# Reading an interface through mutations: a binder for a RelE/ParE-family toxin

The target is a type II toxin-antitoxin system RelE/ParE family toxin from Gammaproteobacteria, or possibly one domain of it.

Target sequence: MAKYRVTICRSARKELEQLDPMILERIFPKIEALAENPYPPGCLKIQGQKNLWRIRVGDYRVIYSVSEEEKWVDIIAVRHRSKAYRF

Starting binder sequence: EELERLYDSVERLREKAEAGEAEDAEIEDFNDLITVLSIYMQEEFEGRRYSGAVLAEEGARLLEALPDDPESGRRVIREALRLFREAIEEAEAQ

Folding the sequences together gives this model.
Amino acid sequence: MAKYRVTICRSARKELEQLDPMILERIFPKIEALAENPYPPGCLKIQGQKNLWRIRVGDYRVIYSVSEEEKWVDIIAVRHRSKAYRF
Amino acid sequence: EELERLYDSVERLREKAEAGEAEDAEIEDFNDLITVLSIYMQEEFEGRRYSGAVLAEEGARLLEALPDDPESGRRVIREALRLFREAIEEAEAQ
């Protein structure tokens, strides 16, 4: 059973720091769990790109990259669903 | 390079979405990919003293302040992506 190193990029760290503490309490455990399994139930691969994935936690999306070669998960962004661009 | 592929994917999805041809899942992908693109552009050009860093930073700011109006929003996205492309092309020329 492989453990993955989890890092949080600077932009994602700033986003997490601005969240309501109640929301953060739901998101952090899901991020930490990616170290055991970066493909939890409900994860989706982002089409058209290598190694980009997302999970949903409540009304938020967590976008991350996975390197199987390095056993490394990098958290790229945390975004609320309502802030999606519309056409 | 990875950044160029990401840019191309975002641009294709933008064109498809503006034509009314994108599925809901493709709109979700666009929103995730343009977010990653903006972050990667800022990281790639961070700390540089040439116009590429200015272009990447301005593009990211435009995307953070998107107007609610769909037509204005489309124009802002096009301008942000134009700035990102200019930064990429300038870096490749060096």

Every structure and every change in binding described here is a computer model's prediction; none has been measured.

## The middle of helix 2

Round 1 combines Asp32Asn and Val36Ile, both on the binder's helix 2. Can this pair be regarded as beneficial for engagement of the target, compared with the template, meaning the best design so far?

Result: No, it is predicted to be strongly detrimental, and the starting design remains the template. There, Asp32 forms salt bridges with the target's Arg54 and Arg61 and touches Ile46 and Ile63, while Val36 rests against Leu52 and Ile76. The model settles on no reliable placement for the variant, so its new contacts cannot be read. Asparagine's lack of charge is a likely part of the problem, but the two mutations are not separated.

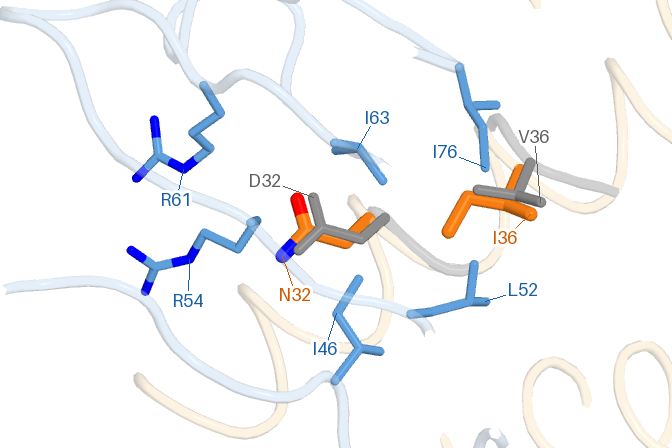
Asp32Asn and Val36Ile, old side chains gray and new ones orange, with target residues including Arg54, Arg61, Leu52 and Ile76 in blue. In every panel, a dashed line is a polar contact in that particular model; the text goes by what most predictions agree on, which may be fewer bonds.

Round 2 combines Asp32Glu with Ile77Leu, on helix 4. Would you expect the pair to help this binder engage the target?

Result: No, it should hinder engagement, and the template stands. Glu32 keeps its salt bridge with the target's Arg54 and its contact with Ile63, but loses Arg61 and Ile46. Leu77 moves from the target's Tyr85 to Phe87, and the binder's Leu6 loses Gln49. Glutamate has the same charge as aspartate but is longer, so size may matter at position 32 as well as charge; the leucine could also contribute.

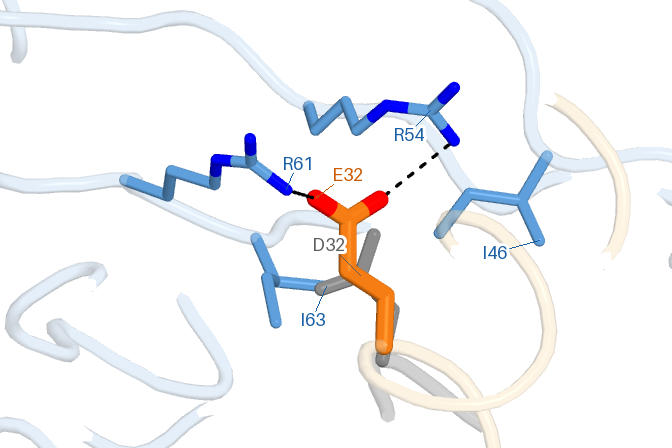
Asp32Glu beside the target's Ile46, Arg54, Arg61 and Ile63.

## Helix 1 and the Gln49 loop

Round 3 turns to the binder's helix 1 with Leu6Gln and Glu18Ala. Does this pair hurt the binder's binding?

Result: Yes, it is predicted to hurt binding badly, so the template is kept. Leu6 lies against the target's Gln49, and Glu18 against Phe87. No trustworthy pose emerges for the variant, leaving the fate of both contacts unknown. Replacing a nonpolar leucine with a polar side chain may weaken the packing, though the loss of Glu18 is an equally open explanation.

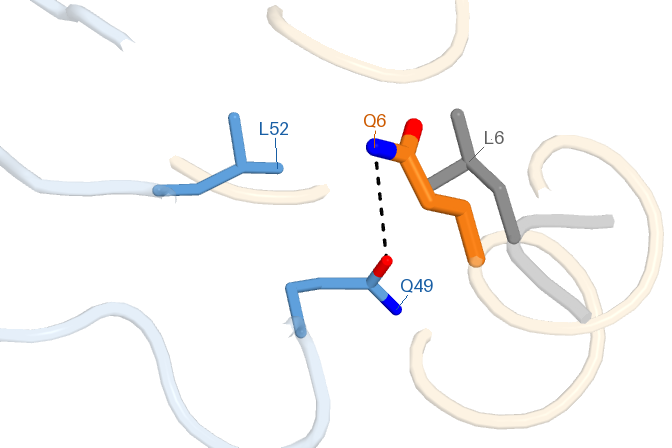
Leu6Gln with the target's Gln49 and Leu52.

Round 4 joins Ser9Asn on helix 1 to Glu28Asp on helix 2. Claim: this variant is a better binder than the template. Agree or disagree?

Result: Disagree; it is predicted to be about equal, and the template does not change. Ser9 hydrogen-bonds to the target's Gln49, whereas Asn9 touches Gly48 and bonds to its backbone. Glu28 forms salt bridges with Arg54 and Arg56; Asp28 pairs with Arg56 and Arg61 instead. The shorter acid is still negatively charged among arginines, which may be why little is lost.

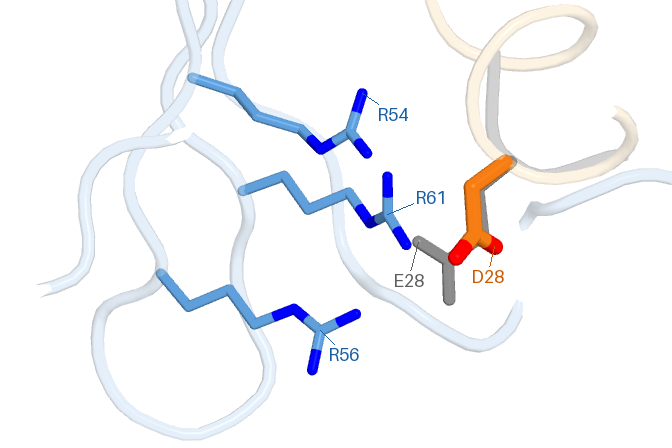
Glu28Asp with the target's Arg54, Arg56 and Arg61.

## The Gln47 loop and the tail at Arg86

Round 5 makes Asp29Asn on helix 2 and Gly73His on helix 4. Can the pair be regarded as beneficial for engagement of the target?

Result: Yes, it is predicted to be beneficial, and the variant becomes the template. Asp29 had a salt bridge with the target's Arg54; Asn29 instead touches Gln47 and hydrogen-bonds to its backbone. Gly73 offered only a backbone hydrogen bond to Tyr85, while His73 packs against Arg86 and its side chain bonds to that residue's backbone. The binder's Arg14 also reaches Phe87, and Ile34 reaches Tyr85. Polar side chains plausibly suit exposed target backbone, but the gain cannot be divided between the two mutations.

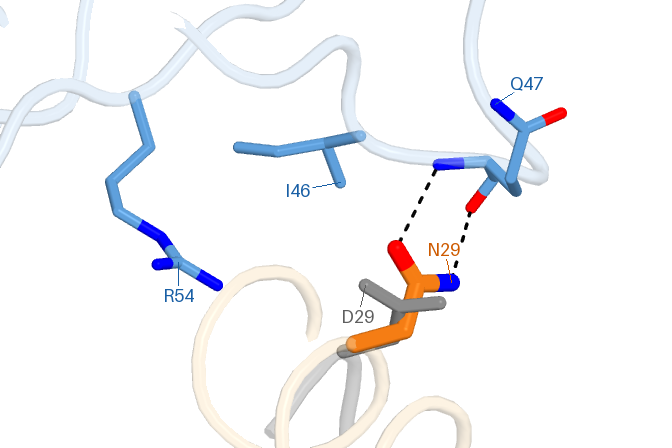
Asp29Asn with the target's Ile46, Gln47 and Arg54.

## The nonpolar face of helix 2

Round 6 tests Ile39Leu and Tyr40Phe, neighbors on helix 2. Would you expect them to help this binder engage the target?

Result: No, they should hinder engagement, and the round 5 design remains the template. Ile39 touches the target's Ser11, Ile76 and Ala77, but Leu39 keeps only Ile76. Phe40 retains Tyr40's contact with Ile76. Leucine is as nonpolar as isoleucine but differently branched, so shape may be the issue at position 39, although the lost tyrosine hydroxyl cannot be excluded.

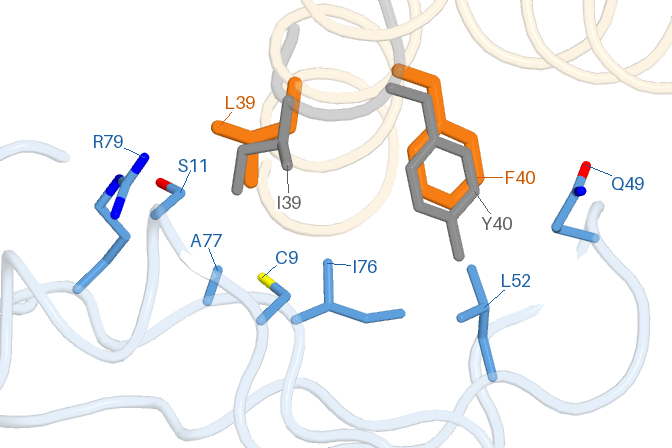
Ile39Leu and Tyr40Phe with target residues including Ser11, Leu52, Ile76 and Ala77.

Round 7 places Ile27Met and Asp32Gln on helix 2. Does this pair hurt the binder's binding?

Result: Yes, a large loss of binding is predicted, and the template holds. Met27 still lies against the target's Phe87. Gln32 still touches Ile46 and Ile63, but both salt bridges, to Arg54 and Arg61, are gone. An uncharged side chain cannot replace them, which probably accounts for much of the loss, though Met27 may add to it.

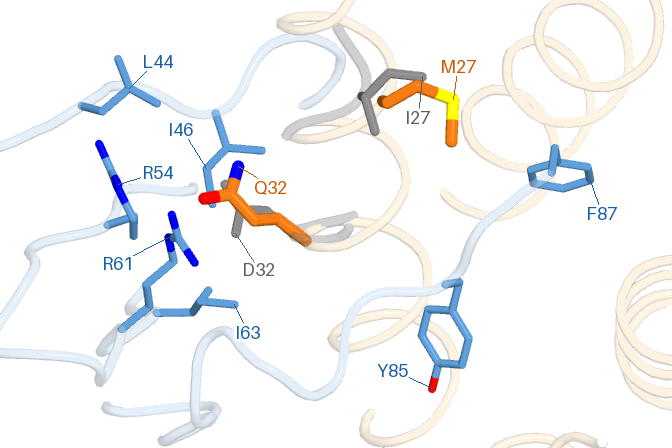
Ile27Met and Asp32Gln with target residues including Ile46, Arg54, Arg61 and Phe87.

Round 8 pairs the same Asp32Gln with Phe30Asp, also on helix 2. Claim: this variant is a better binder than the template. Agree or disagree?

Result: Disagree; it is predicted to bind far worse, and the template is unchanged. Gln32 again keeps its nonpolar neighbors and loses both target arginines. Asp30 still touches Phe87, but a small charged group is a poor match for an aromatic ring where phenylalanine sat. The binder's Glu28 also loses Arg56. Both mutations may be at fault.

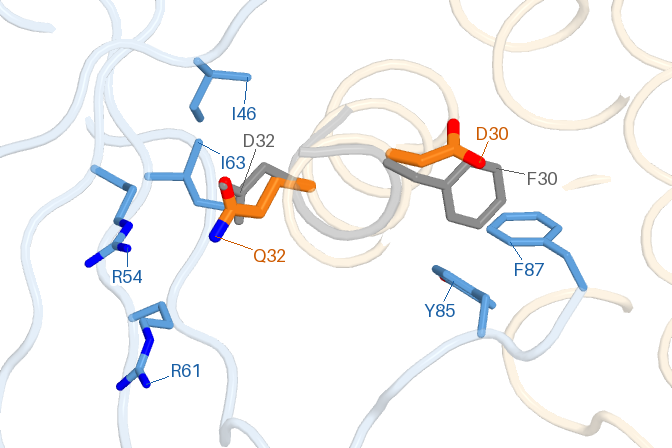
Phe30Asp and Asp32Gln with target residues including Arg54, Arg61, Tyr85 and Phe87.

Round 9 combines Val36Ser on helix 2 with Arg74Tyr on helix 4. Can the pair be regarded as beneficial for engagement of the target?

Result: No, it is predicted to be strongly detrimental, and the template stays. Val36 packs against the target's Leu52, and Arg74 against Phe87. The variant has no dependable pose, so neither replacement's contacts can be judged. Serine is small and polar, a doubtful substitute beside leucine, but Tyr74 is just as much a suspect.

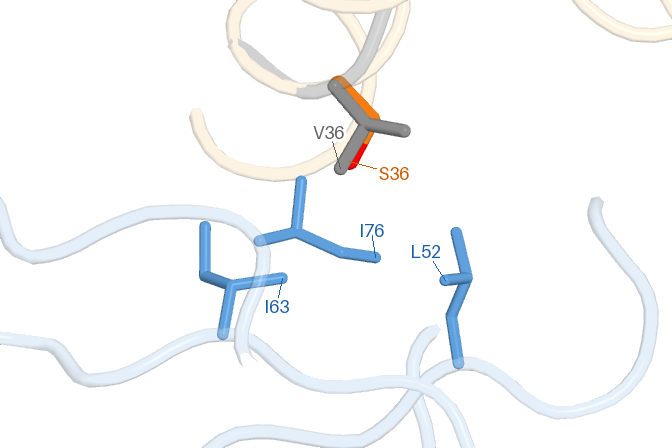
Val36Ser, laid onto the earlier design's pose, with the target's Leu52, Ile63 and Ile76.

## From the Gly48 loop to the aromatic tail

Round 10 makes Ser9Thr on helix 1 and Ile27Phe on helix 2. Would you expect this pair to help the binder engage the target?

Result: No, it should hinder engagement, so the template is retained. In the current template, Ser9 packs against the target's Gly48 and hydrogen-bonds to its backbone; Thr9 hardly makes contact. Phe27 keeps Ile27's contact with Phe87. The contacts point towards position 9, but the bulkier ring at position 27 may also fit less well.

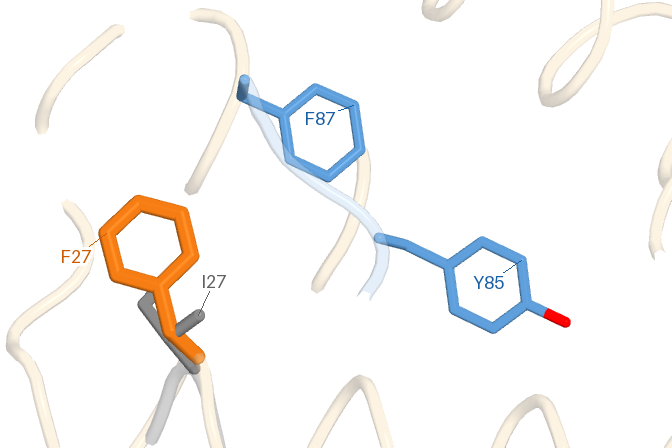
Ile27Phe with the target's Tyr85 and Phe87.

Round 11 tries Ser9Met with Tyr40Trp on helix 2. Does this pair hurt the binder's binding?

Result: No, predicted binding is essentially unchanged, and the template is kept. Met9 loses the hydrogen bond to the target's Gly48 but still packs there. Trp40 keeps Ile76 and adds Leu52. The larger aromatic surface may offset the lost bond, which in any case does not look indispensable.

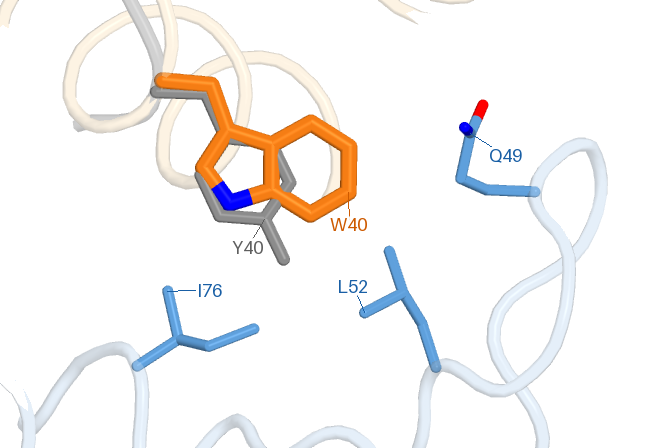
Tyr40Trp with the target's Gln49, Leu52 and Ile76.

Round 12 combines Asn31Tyr on helix 2 with Arg74Tyr on helix 4. Claim: this variant is a better binder than the template. Agree or disagree?

Result: Disagree; it is predicted to bind worse, and the template remains. Asn31 touches the target's Ala84 and Tyr85, bonds to the backbone of Tyr85, and makes a backbone hydrogen bond to Arg61. Tyr31 keeps only packing on Tyr85. Tyr74 has no lasting contact, whereas Arg74 lay against Phe87, and helix 1 also loses Phe87. Tyrosine's bulk may suit position 31 poorly, but the two mutations share the blame.

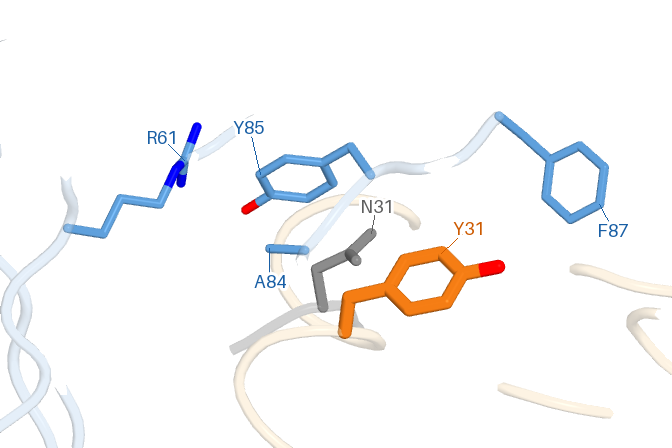
Asn31Tyr with the target's Arg61, Ala84, Tyr85 and Phe87.

Round 13 makes Ala17Leu on helix 1 and Asn29Asp on helix 2, the latter restoring the starting residue. Can the pair be regarded as beneficial for engagement of the target?

Result: No, it is predicted to be detrimental, and the template stands. Leu17 still touches the target's Phe87, but Ile27 no longer does. Asp29 recovers its salt bridge with Arg54 and touches Ile46, at the cost of Asn29's bond to the Gln47 backbone. The added charge evidently does not compensate, though the larger Leu17 could be the cause.

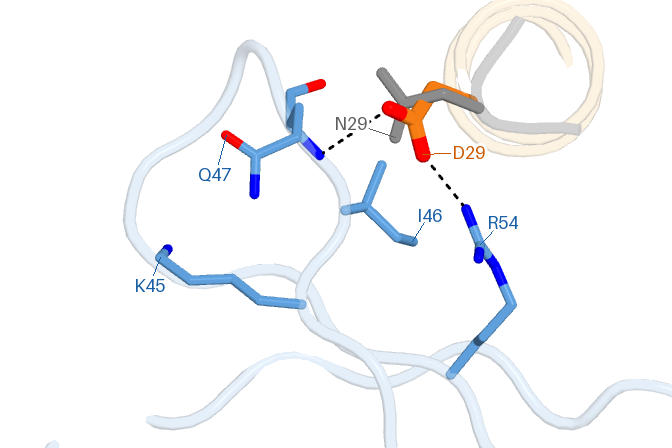
Asn29Asp with the target's Lys45, Ile46, Gln47 and Arg54.

Round 14 pairs Ala17Gly with Asn31Tyr. Would you expect these mutations to help the binder engage the target?

Result: No, they should hinder engagement, and the template is not replaced. Gly17 has almost no contact with the target's Phe87, as expected without a side chain. Tyr31 makes only marginal contact with the tail and loses Asn31's hydrogen bonds. Tyr31 appears in two weaker variants, each time with a different partner, which adds to the suspicion against it without proving it.

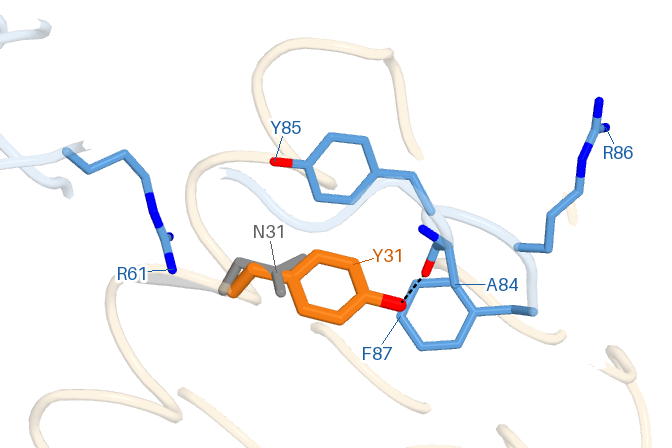
Asn31Tyr with target residues including Arg61, Ala84, Tyr85 and Phe87.

## Asp32 and the flanking loops

Round 15 joins Glu18Asn on helix 1 to Asp32Pro on helix 2. Does this pair hurt the binder's binding?

Result: Yes, a severe loss is predicted, and the template is unchanged. Asp32 holds the target's Arg54 and Arg61, and Glu18 touches Phe87. The variant's pose is too uncertain to read. Proline brings no charge and commonly disrupts helices, so it is the likelier culprit, but Asn18 is not cleared.

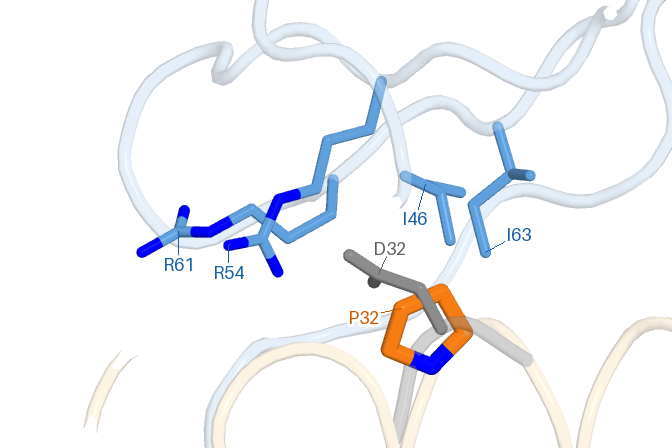
Asp32Pro with the target's Ile46, Arg54, Arg61 and Ile63.

Round 16 combines Leu6Ser on helix 1 with Asn29Leu on helix 2. Claim: this variant is a better binder than the template. Agree or disagree?

Result: Disagree; it is predicted to bind much worse, and the template holds. Ser6 scarcely reaches the target's Gln49. Leu29 still touches Gln47 but cannot hydrogen-bond to its backbone through a nonpolar side chain. Nearby, Ser9 loses Gly48. Either mutation, or both, may be responsible.

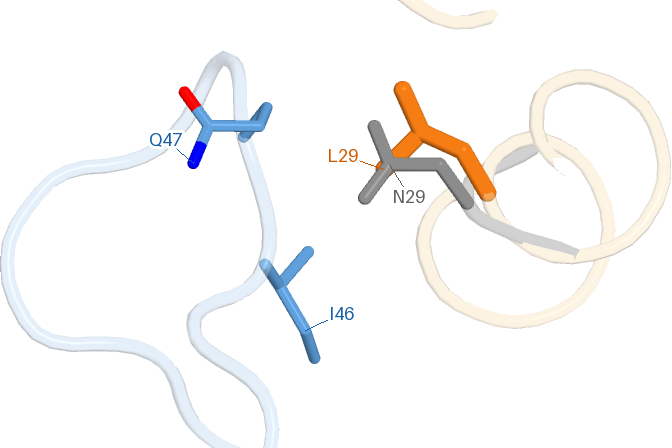
Asn29Leu with the target's Ile46 and Gln47.

Round 17 makes Arg5His on helix 1 and Phe30Tyr on helix 2. Can the pair be regarded as beneficial for engagement of the target?

Result: No, it is predicted to be detrimental, and the template remains. His5 gains a hydrogen bond to the backbone of the target's Gly48, where Arg5 made little contact. Tyr30 shifts from Phe87 to Tyr85, and the binder's Arg14 and Glu18 lose Phe87. The added hydroxyl may disturb the aromatic packing, but His5 is not ruled out.

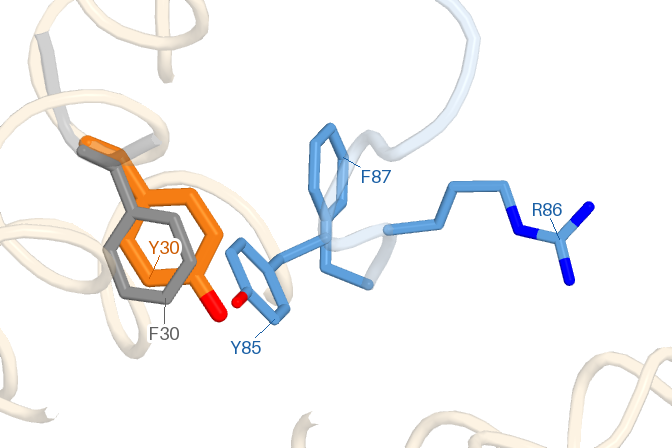
Phe30Tyr with the target's Tyr85, Arg86 and Phe87.

## The N-terminus, helix 3 and the end of helix 2

Round 18 makes Glu1Ser at the N-terminus and Val54Ala on helix 3. Would you expect these mutations to help the binder engage the target?

Result: Yes, they should help greatly, and the variant becomes the template. Neither position touches the target before or after, and the only listed change is that Ile27 loses Phe87. The contacts therefore do not explain the gain.

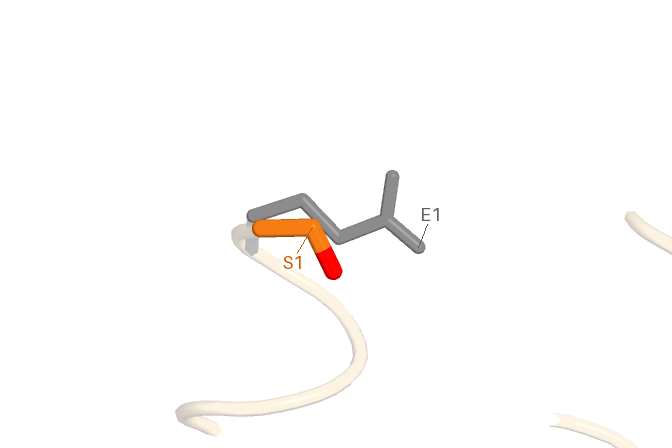
Glu1Ser, with no target residue close enough to be drawn.

Round 19 combines Ile39Val and Gly47Ala, both on helix 2. Does this pair hurt the binder's binding?

Result: No, it is predicted to help, and the variant becomes the template. Val39 keeps the target's Ser11 and Ile76 but gives up Ala77. Position 47 touches nothing in either design. Elsewhere, Glu43 gains Cys9 and a hydrogen bond to the backbone of Ser11, and Ile27 regains Phe87. Valine's smaller nonpolar side chain may suit this spot, but Ala47 could share the credit.

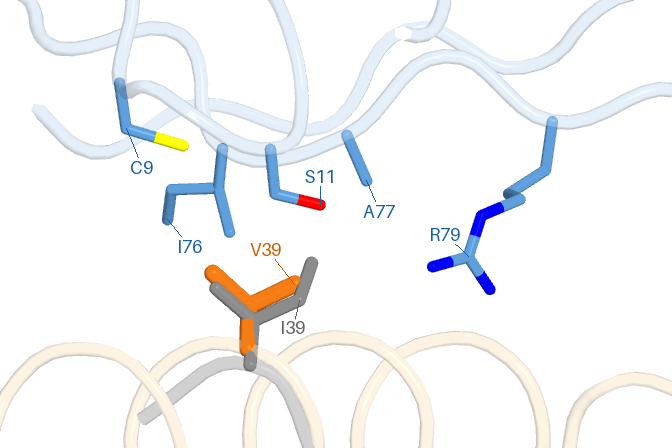
Ile39Val with target residues including Cys9, Ser11, Ile76 and Ala77.

## The resulting complex

The round 19 design is the overall best, and its predicted binding is far better than the starting design's. It carries Asp29Asn, Gly73His, Glu1Ser, Val54Ala, Ile39Val and Gly47Ala.

Final binder sequence: SELERLYDSVERLREKAEAGEAEDAEIENFNDLITVLSVYMQEEFEARRYSGAALAEEGARLLEALPDDPESHRRVIREALRLFREAIEEAEAQ

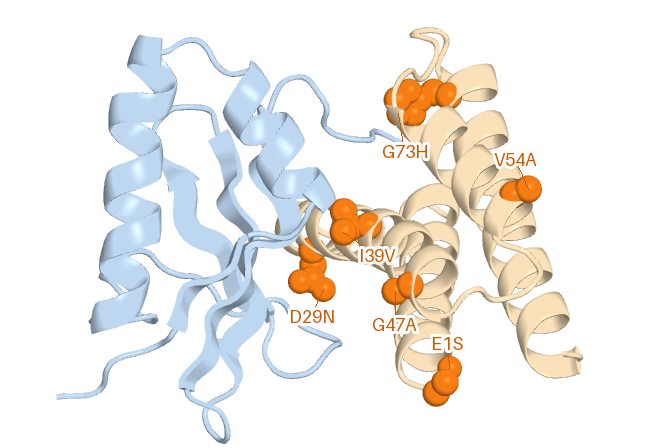
The whole final complex, target pale blue and binder pale orange, with the side chains that differ from the start as orange spheres.

## What this target wants from a binder

The predictions favor an acid on helix 2 facing the target's arginines. Asp32 is the clearest case: asparagine, glutamine, proline and even glutamate all appear in weaker variants, though always with a partner. Position 28 seems more forgiving, since aspartate there leaves binding about equal.

Around that acid, the predictions favor compact nonpolar side chains: Val36 near Leu52 and Ile76, Val39 near Ser11 and Ile76, and Leu6 against Gln49. Position 40 accepts tryptophan as well as tyrosine. Phe30 suits the aromatic tail better than aspartate or, apparently, tyrosine, and Ala17 fares better than glycine or leucine.

Polar side chains fit where target backbone is exposed: Asn29 at Gln47, Asn31 at Tyr85 and His73 at Arg86. Position 9 tolerates variety.

What to avoid is removing the charge at 32, putting polar residues at 6 or 36, and placing tyrosine at 31 or 74. Most of these lessons come from paired mutations, so they are leanings rather than proofs. The large gain from Glu1Ser with Val54Ala is a reminder that positions away from the interface can matter for reasons the contacts do not show.